# Mutating a minibinder against an IS110-like transposase protein

The target is the transposase IS110-like N-terminal domain-containing protein from Bacteroidota.

Target sequence: MRKIHTHAAGIDIGARKIFVGLEGKEVKSFETFTDDLELAADYLIQNNISTVAMEATGVYWIILYNILQERGIDVWLVDGRSTKQSREEKQM

Starting binder sequence: NNPEFRKALSLFEIMRNVAVHQARKLVDARGRMSDEEYRSAALYFLRALGEAFEEFLAEVEASAPEYLDEFREMVREVMEEMRRELGV

All structures and outcomes here are computed predictions, and none has been checked by experiment.

## Valine in place of Tyr44, histidine in place of Ala52

On binder helix 2, Tyr44 hydrogen-bonds to the target backbone at Ala56 and Val78 and packs against both, plus Leu77 and Asp79. Binder Ala52 grazes target Trp61. How does a mutant with valine at 44 and histidine at 52 fare?

Prediction: The pair is strongly deleterious, and the starting design remains the current lead. No reliable binding arrangement emerges. Losing tyrosine's hydrogen bonds is a plausible cause, though the bulkier histidine may contribute.

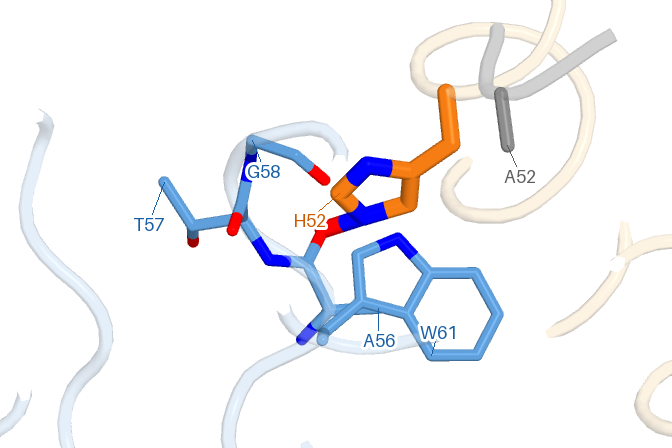
Histidine in place of Ala52 near target Ala56 and Trp61, with the old side chain gray, the new one orange and target residues blue. Throughout, dashed lines are the polar contacts of just the one model drawn; some don't hold up in repeat predictions, and the text doesn't count them.

## Valine in place of Phe45

The binder's Phe45, on helix 2, only brushes target Leu77. What happens when it shrinks to valine?

Prediction: The mutation is deleterious. Valine makes no lasting target contact. Binder Leu49 now meets target Trp61, but binder Lys25 loses its hydrogen bond to the backbone of target Val75, suggesting that the ring helps position other interface residues.

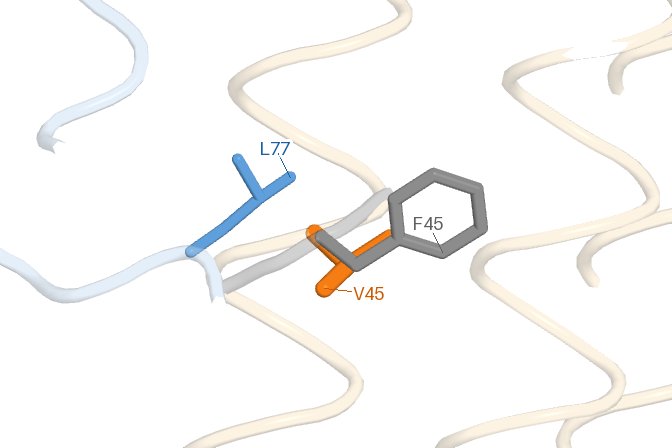
Valine in place of Phe45, beside target Leu77.

## Tyrosine in place of Phe45

Tyrosine adds a hydroxyl to the same binder ring, which lightly touches target Leu77. How does this compare with the current lead?

Prediction: The effect is deleterious. Tyrosine only skims target Trp61 and Leu77. These contacts explain little, although a hydroxyl may be unwelcome in such nonpolar surroundings.

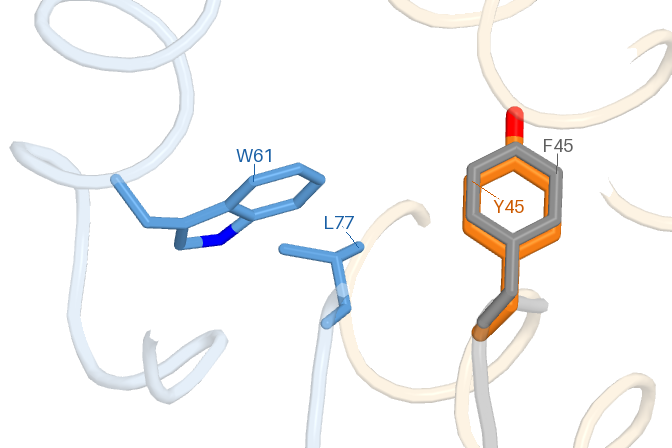
Tyrosine in place of Phe45, with target Trp61 and Leu77.

## Histidine in place of Ile14

Ile14, on binder helix 1, rests against target Asn66. What does histidine do here?

Prediction: Histidine is deleterious, and the mutant cannot be placed on the target with confidence. A polar ring may be a poor substitute for aliphatic packing at this position.

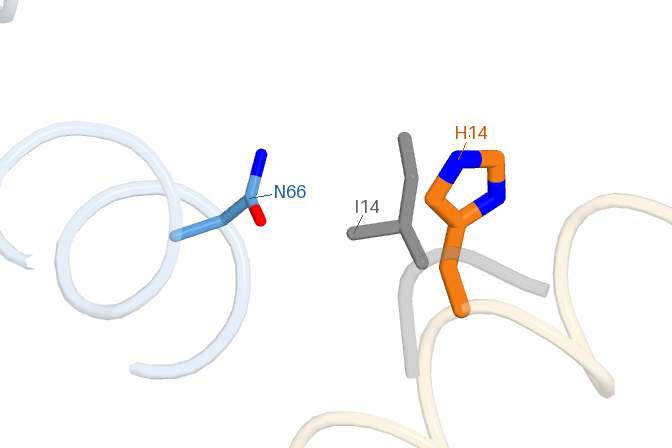
Histidine in place of Ile14, next to target Asn66.

## Histidine in place of Tyr44, methionine in place of Ala48

Binder Tyr44 hydrogen-bonds to the target backbone at Ala56 and Val78, while Ala48, one helical turn along, lies against target Ala56 and Trp61. What follows when they become histidine and methionine?

Prediction: Together they are deleterious. His44 retains only packing with target Asp79, while Met48 keeps alanine's partners. Binder Leu11 gains contact with target Ile63, and binder Glu55 hydrogen-bonds to the backbone of target Val59. The lost tyrosine interactions probably outweigh these gains, though the two mutations are not separated.

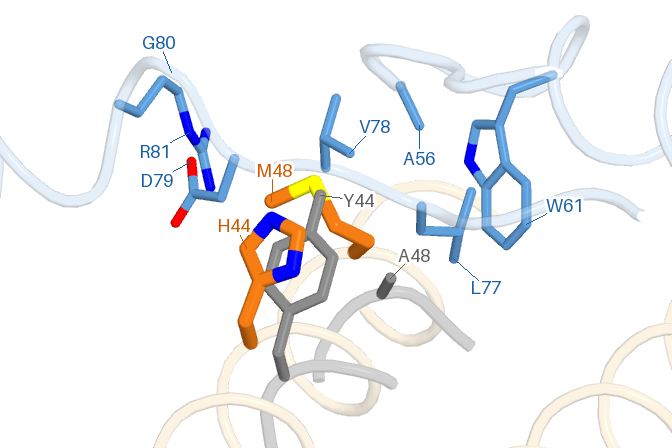
Histidine in place of Tyr44 and methionine in place of Ala48, among target residues including Ala56, Trp61, Val78 and Asp79.

## Asparagine in place of Arg47

Arg47, on binder helix 2, has no persistent target partner. What is the effect of a shorter, uncharged asparagine?

Prediction: The change is neutral and is not kept. Asparagine also makes no stable contact, so the charge here seems to matter little.

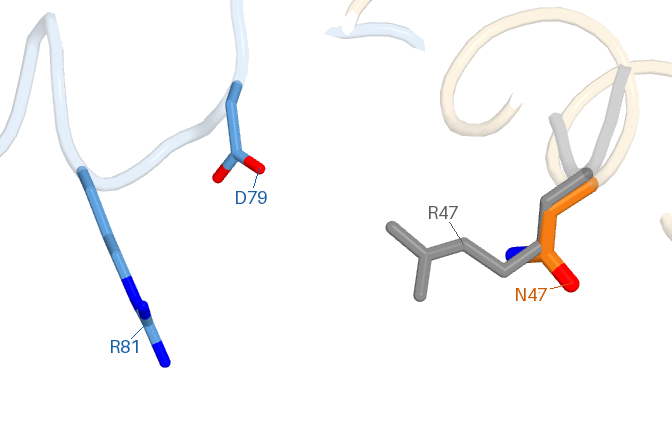
Asparagine in place of Arg47, with target Asp79 and Arg81.

## Leucine in place of Ala52

Binder Ala52 just reaches target Trp61 from helix 2. How does the larger leucine fare?

Prediction: Leucine is deleterious, even though it packs against target Val59, Trp61 and Ile62. The added contacts do not explain the result; perhaps the bulk keeps the helix from settling closely.

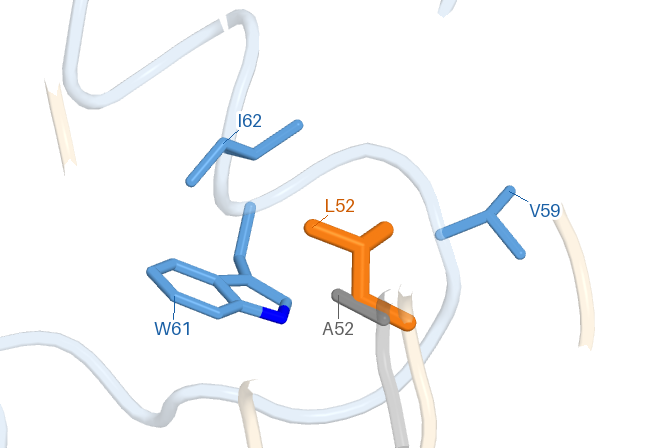
Leucine in place of Ala52, near target Val59, Trp61 and Ile62.

## Methionine in place of Ile14, proline in place of Arg47

Binder Ile14 contacts target Asn66, whereas binder Arg47 has no regular partner. What comes of methionine at 14 and proline at 47?

Prediction: The combination is beneficial and becomes the current lead. Met14 reaches target Ile63 as well as Asn66, while Pro47 forms no lasting contact. Flexible, nonpolar methionine is the likelier contributor, since proline usually strains a helix, but neither mutation is tested alone.

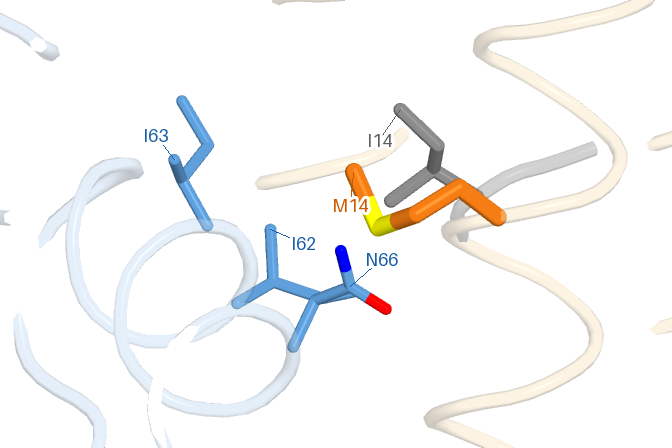
Methionine in place of Ile14, with target Ile62, Ile63 and Asn66.

## Leucine in place of Met14, glycine in place of Ala48

In the current lead, Met14 spans target Ile63 and Asn66, and Ala48 sits against target Ala56 and Trp61. How do leucine at 14 and glycine at 48 compare?

Prediction: This mutant is strongly deleterious. Leu14 keeps only target Asn66 and Gly48 scarcely meets alanine's partners, although binder Glu55 gains a hydrogen bond to the backbone of target Val59. Thinner packing on both helices may be responsible, along with glycine's tendency to loosen a helix.

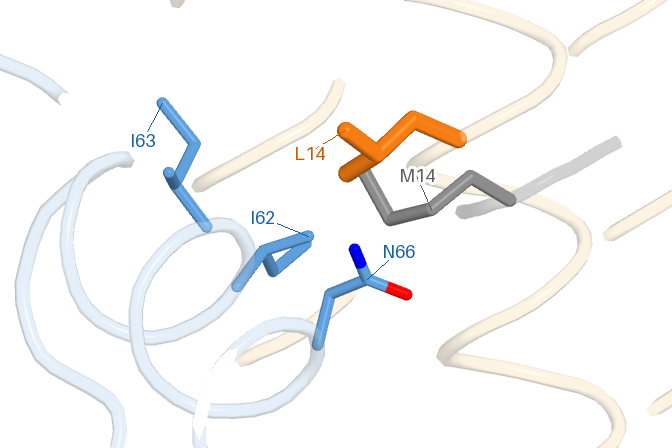
Leucine in place of Met14, beside target Ile62, Ile63 and Asn66.

## Phenylalanine in place of Tyr44

Binder Tyr44 lies against target Ala56, Val78 and Asp79, hydrogen-bonding to the backbone of the first two. What happens with phenylalanine, which lacks the hydroxyl?

Prediction: Removing the hydroxyl is deleterious. The ring keeps its packing and adds target Leu77, and binder Glu55 bonds to the backbone of target Val59, but both tyrosine hydrogen bonds vanish. Those bonds to the target's loops appear to supply something packing cannot.

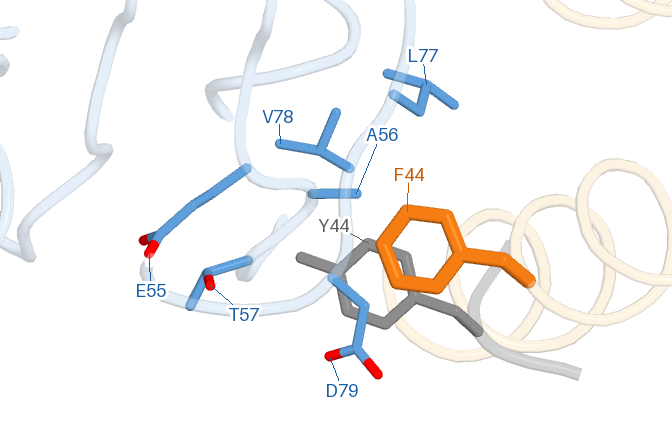
Phenylalanine in place of Tyr44, near target Ala56, Leu77, Val78 and Asp79.

## Methionine in place of Gln22, glutamine in place of Ala48

Gln22, on binder helix 1, hydrogen-bonds to target Tyr65 and packs against it and Leu77. Binder Ala48 contacts target Ala56 and Trp61. What do methionine at 22 and glutamine at 48 bring?

Prediction: The outcome is deleterious. Met22 touches target Trp61, Tyr65 and Leu77 but has no hydrogen bond, and Gln48 contacts only target Ala56. The missing bond may be the cost, though either mutation could contribute.

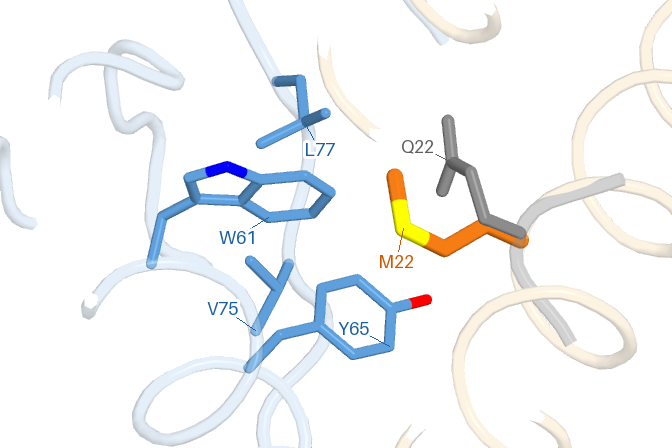
Methionine in place of Gln22, with target Trp61, Tyr65, Val75 and Leu77.

## Arginine in place of Leu49, aspartate in place of Glu55

On binder helix 2, Leu49 grazes target Trp61 and Ile62, and Glu55 leans on target Val59. How does the binder respond to arginine at 49 and aspartate at 55?

Prediction: A strongly deleterious result follows, with no dependable model of the complex. Arginine may bring charge into a nonpolar region, and aspartate may be too short to reach target Val59; their shares are unknown.

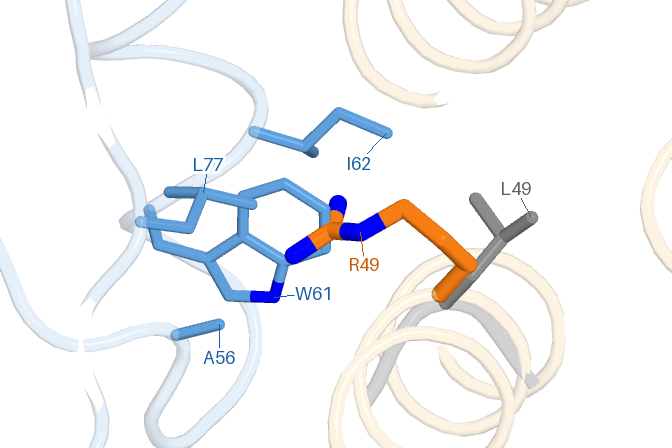
Arginine in place of Leu49, with the mutant overlaid on the current lead's pose near target Ala56, Trp61, Ile62 and Leu77.

## Lysine in place of Ala48

Binder Ala48 rests on target Ala56 and Trp61. What does a long, charged lysine do there?

Prediction: Lysine is neutral, and alanine stays. The new side chain keeps target Ala56 but loses Trp61, suggesting that the latter contact is dispensable and that a flexible chain can find room.

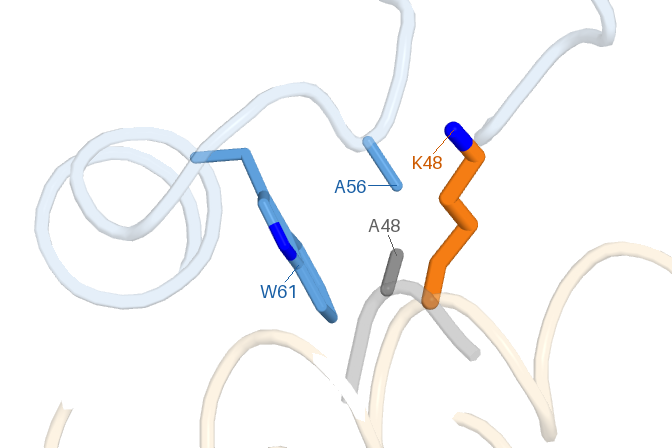
Lysine in place of Ala48, beside target Ala56 and Trp61.

## Alanine in place of Val18

Val18, on binder helix 1, sits among target Ile62, Tyr65 and Asn66. What is the effect of trimming it to alanine?

Prediction: This single mutation is strongly deleterious. Alanine makes only glancing contact with target Ile62 and Tyr65 and loses Asn66. Valine's two methyl groups probably fill a space central to the interface.

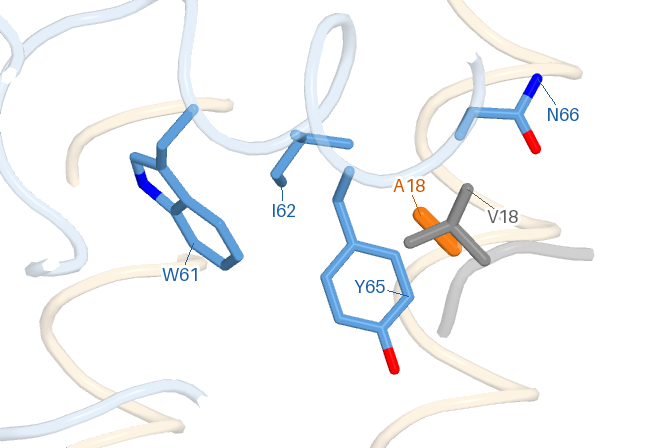
Alanine in place of Val18, with target Trp61, Ile62, Tyr65 and Asn66.

## Methionine in place of Leu11

Leu11, on binder helix 1, has no consistent target contact. How does methionine compare?

Prediction: Methionine is beneficial and joins the current lead. It too lacks a persistent contact in this mutant's model, so the contacts leave the gain unexplained.

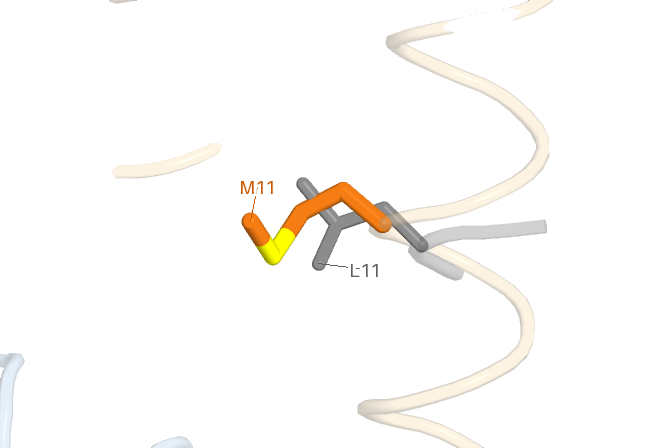
Methionine in place of Leu11, with no target residue near enough to show.

## Isoleucine in place of Phe45

In the current lead, Phe45 packs against target Trp61. What happens with isoleucine, another nonpolar residue?

Prediction: The swap is strongly deleterious. Ile45 has no stable target contact, and target Trp61 loses binder Ala48 while gaining binder Leu49. As with valine, a smaller, branched side chain seems unable to replace the flat ring.

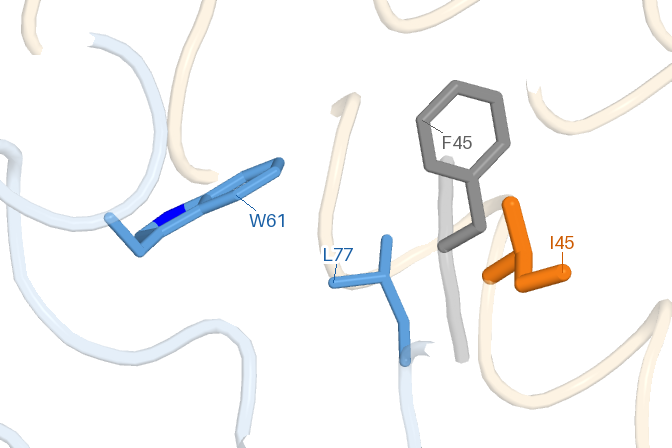
Isoleucine in place of Phe45, near target Trp61 and Leu77.

## Tyrosine in place of Gln22

Binder Gln22 contacts target Tyr65 and Leu77 and hydrogen-bonds to the former. What does tyrosine do at this position?

Prediction: The mutation is beneficial and is carried forward. Tyr22 keeps both packing partners and hydrogen-bonds to the backbone of target Leu77 instead. Binder Ala29, Phe45 and Ala52 gain contacts with target Trp76, Leu77 and Val59, respectively, while binder Ala48 loses target Trp61. A rigid ring tipped with a hydroxyl may seat both helices more snugly.

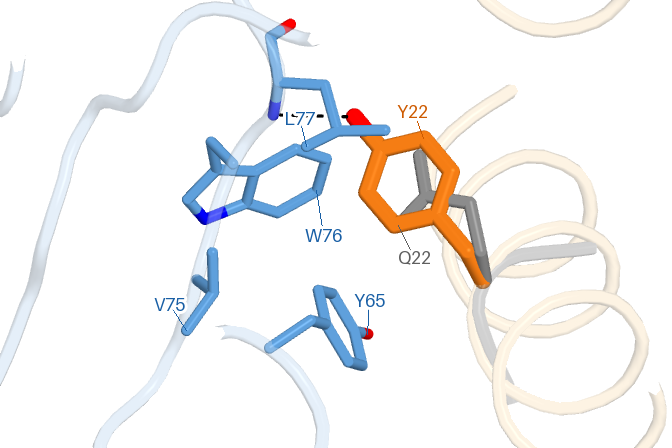
Tyrosine in place of Gln22, with target Tyr65, Val75, Trp76 and Leu77.

## Glutamate in place of Arg24

Arg24, on binder helix 1, makes no lasting target contact. What follows when glutamate reverses its charge?

Prediction: The reversal is neutral and is not adopted. Glu24 likewise has no regular partner, which probably explains the tolerance, although binder Ala52 loses its packing with target Trp61.

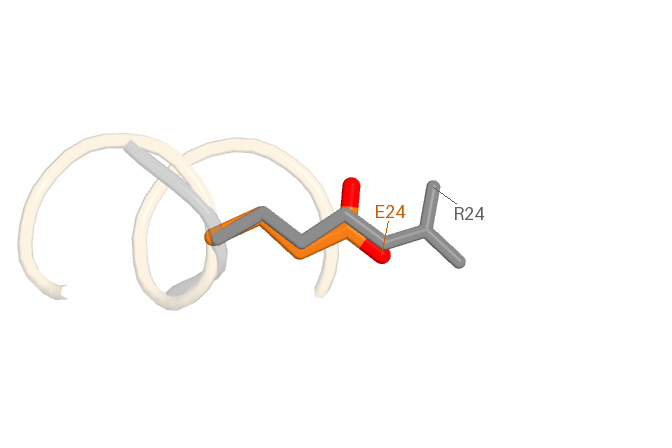
Glutamate in place of Arg24, with no target residue close enough to appear.

## The final design and what the target wants

The best design overall carries methionine in place of both Leu11 and Ile14, tyrosine in place of Gln22 and proline in place of Arg47. Together these are predicted to be strongly beneficial relative to the start, and the interface is modelled with confidence.

Final binder sequence: NNPEFRKALSMFEMMRNVAVHYARKLVDARGRMSDEEYRSAALYFLPALGEAFEEFLAEVEASAPEYLDEFREMVREVMEEMRRELGV

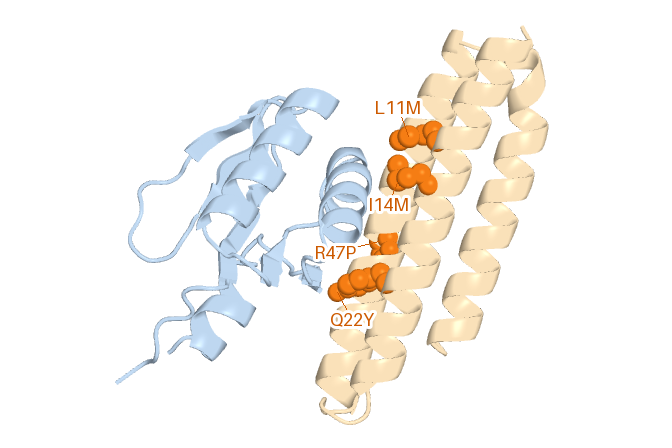
The final complex, with the target pale blue, the binder pale orange and side chains that differ from the start as orange spheres.

On binder helix 1, the predictions favor nonpolar side chains facing target Ile62, Ile63, Tyr65 and Asn66. Binder Val18 fills a central space, supported by Met15, Met14 and Met11, which reaches target Ile63 in the final model. Farther along, binder His21 hydrogen-bonds to target Tyr65 and binder Lys25 forms a salt bridge with target Asp74, though positions 15, 21 and 25 are untested.

The predictions also favor tyrosine at binder positions 22 and 44, each combining ring packing with hydrogen bonding to the target backbone. Phenylalanine is preferred at 45, against target Trp61 and Leu77, and a small alanine at 52. Binder positions 24, 47 and 48 tolerate the single mutations tried.

The models argue against shrinking binder Val18, removing the Tyr44 hydroxyl, replacing Phe45, enlarging Ala52 or putting histidine at 14. Glycine at 48 and arginine at 49 are also suspect, though each appears only with a second mutation. Extra contacts alone do not guarantee better predicted binding.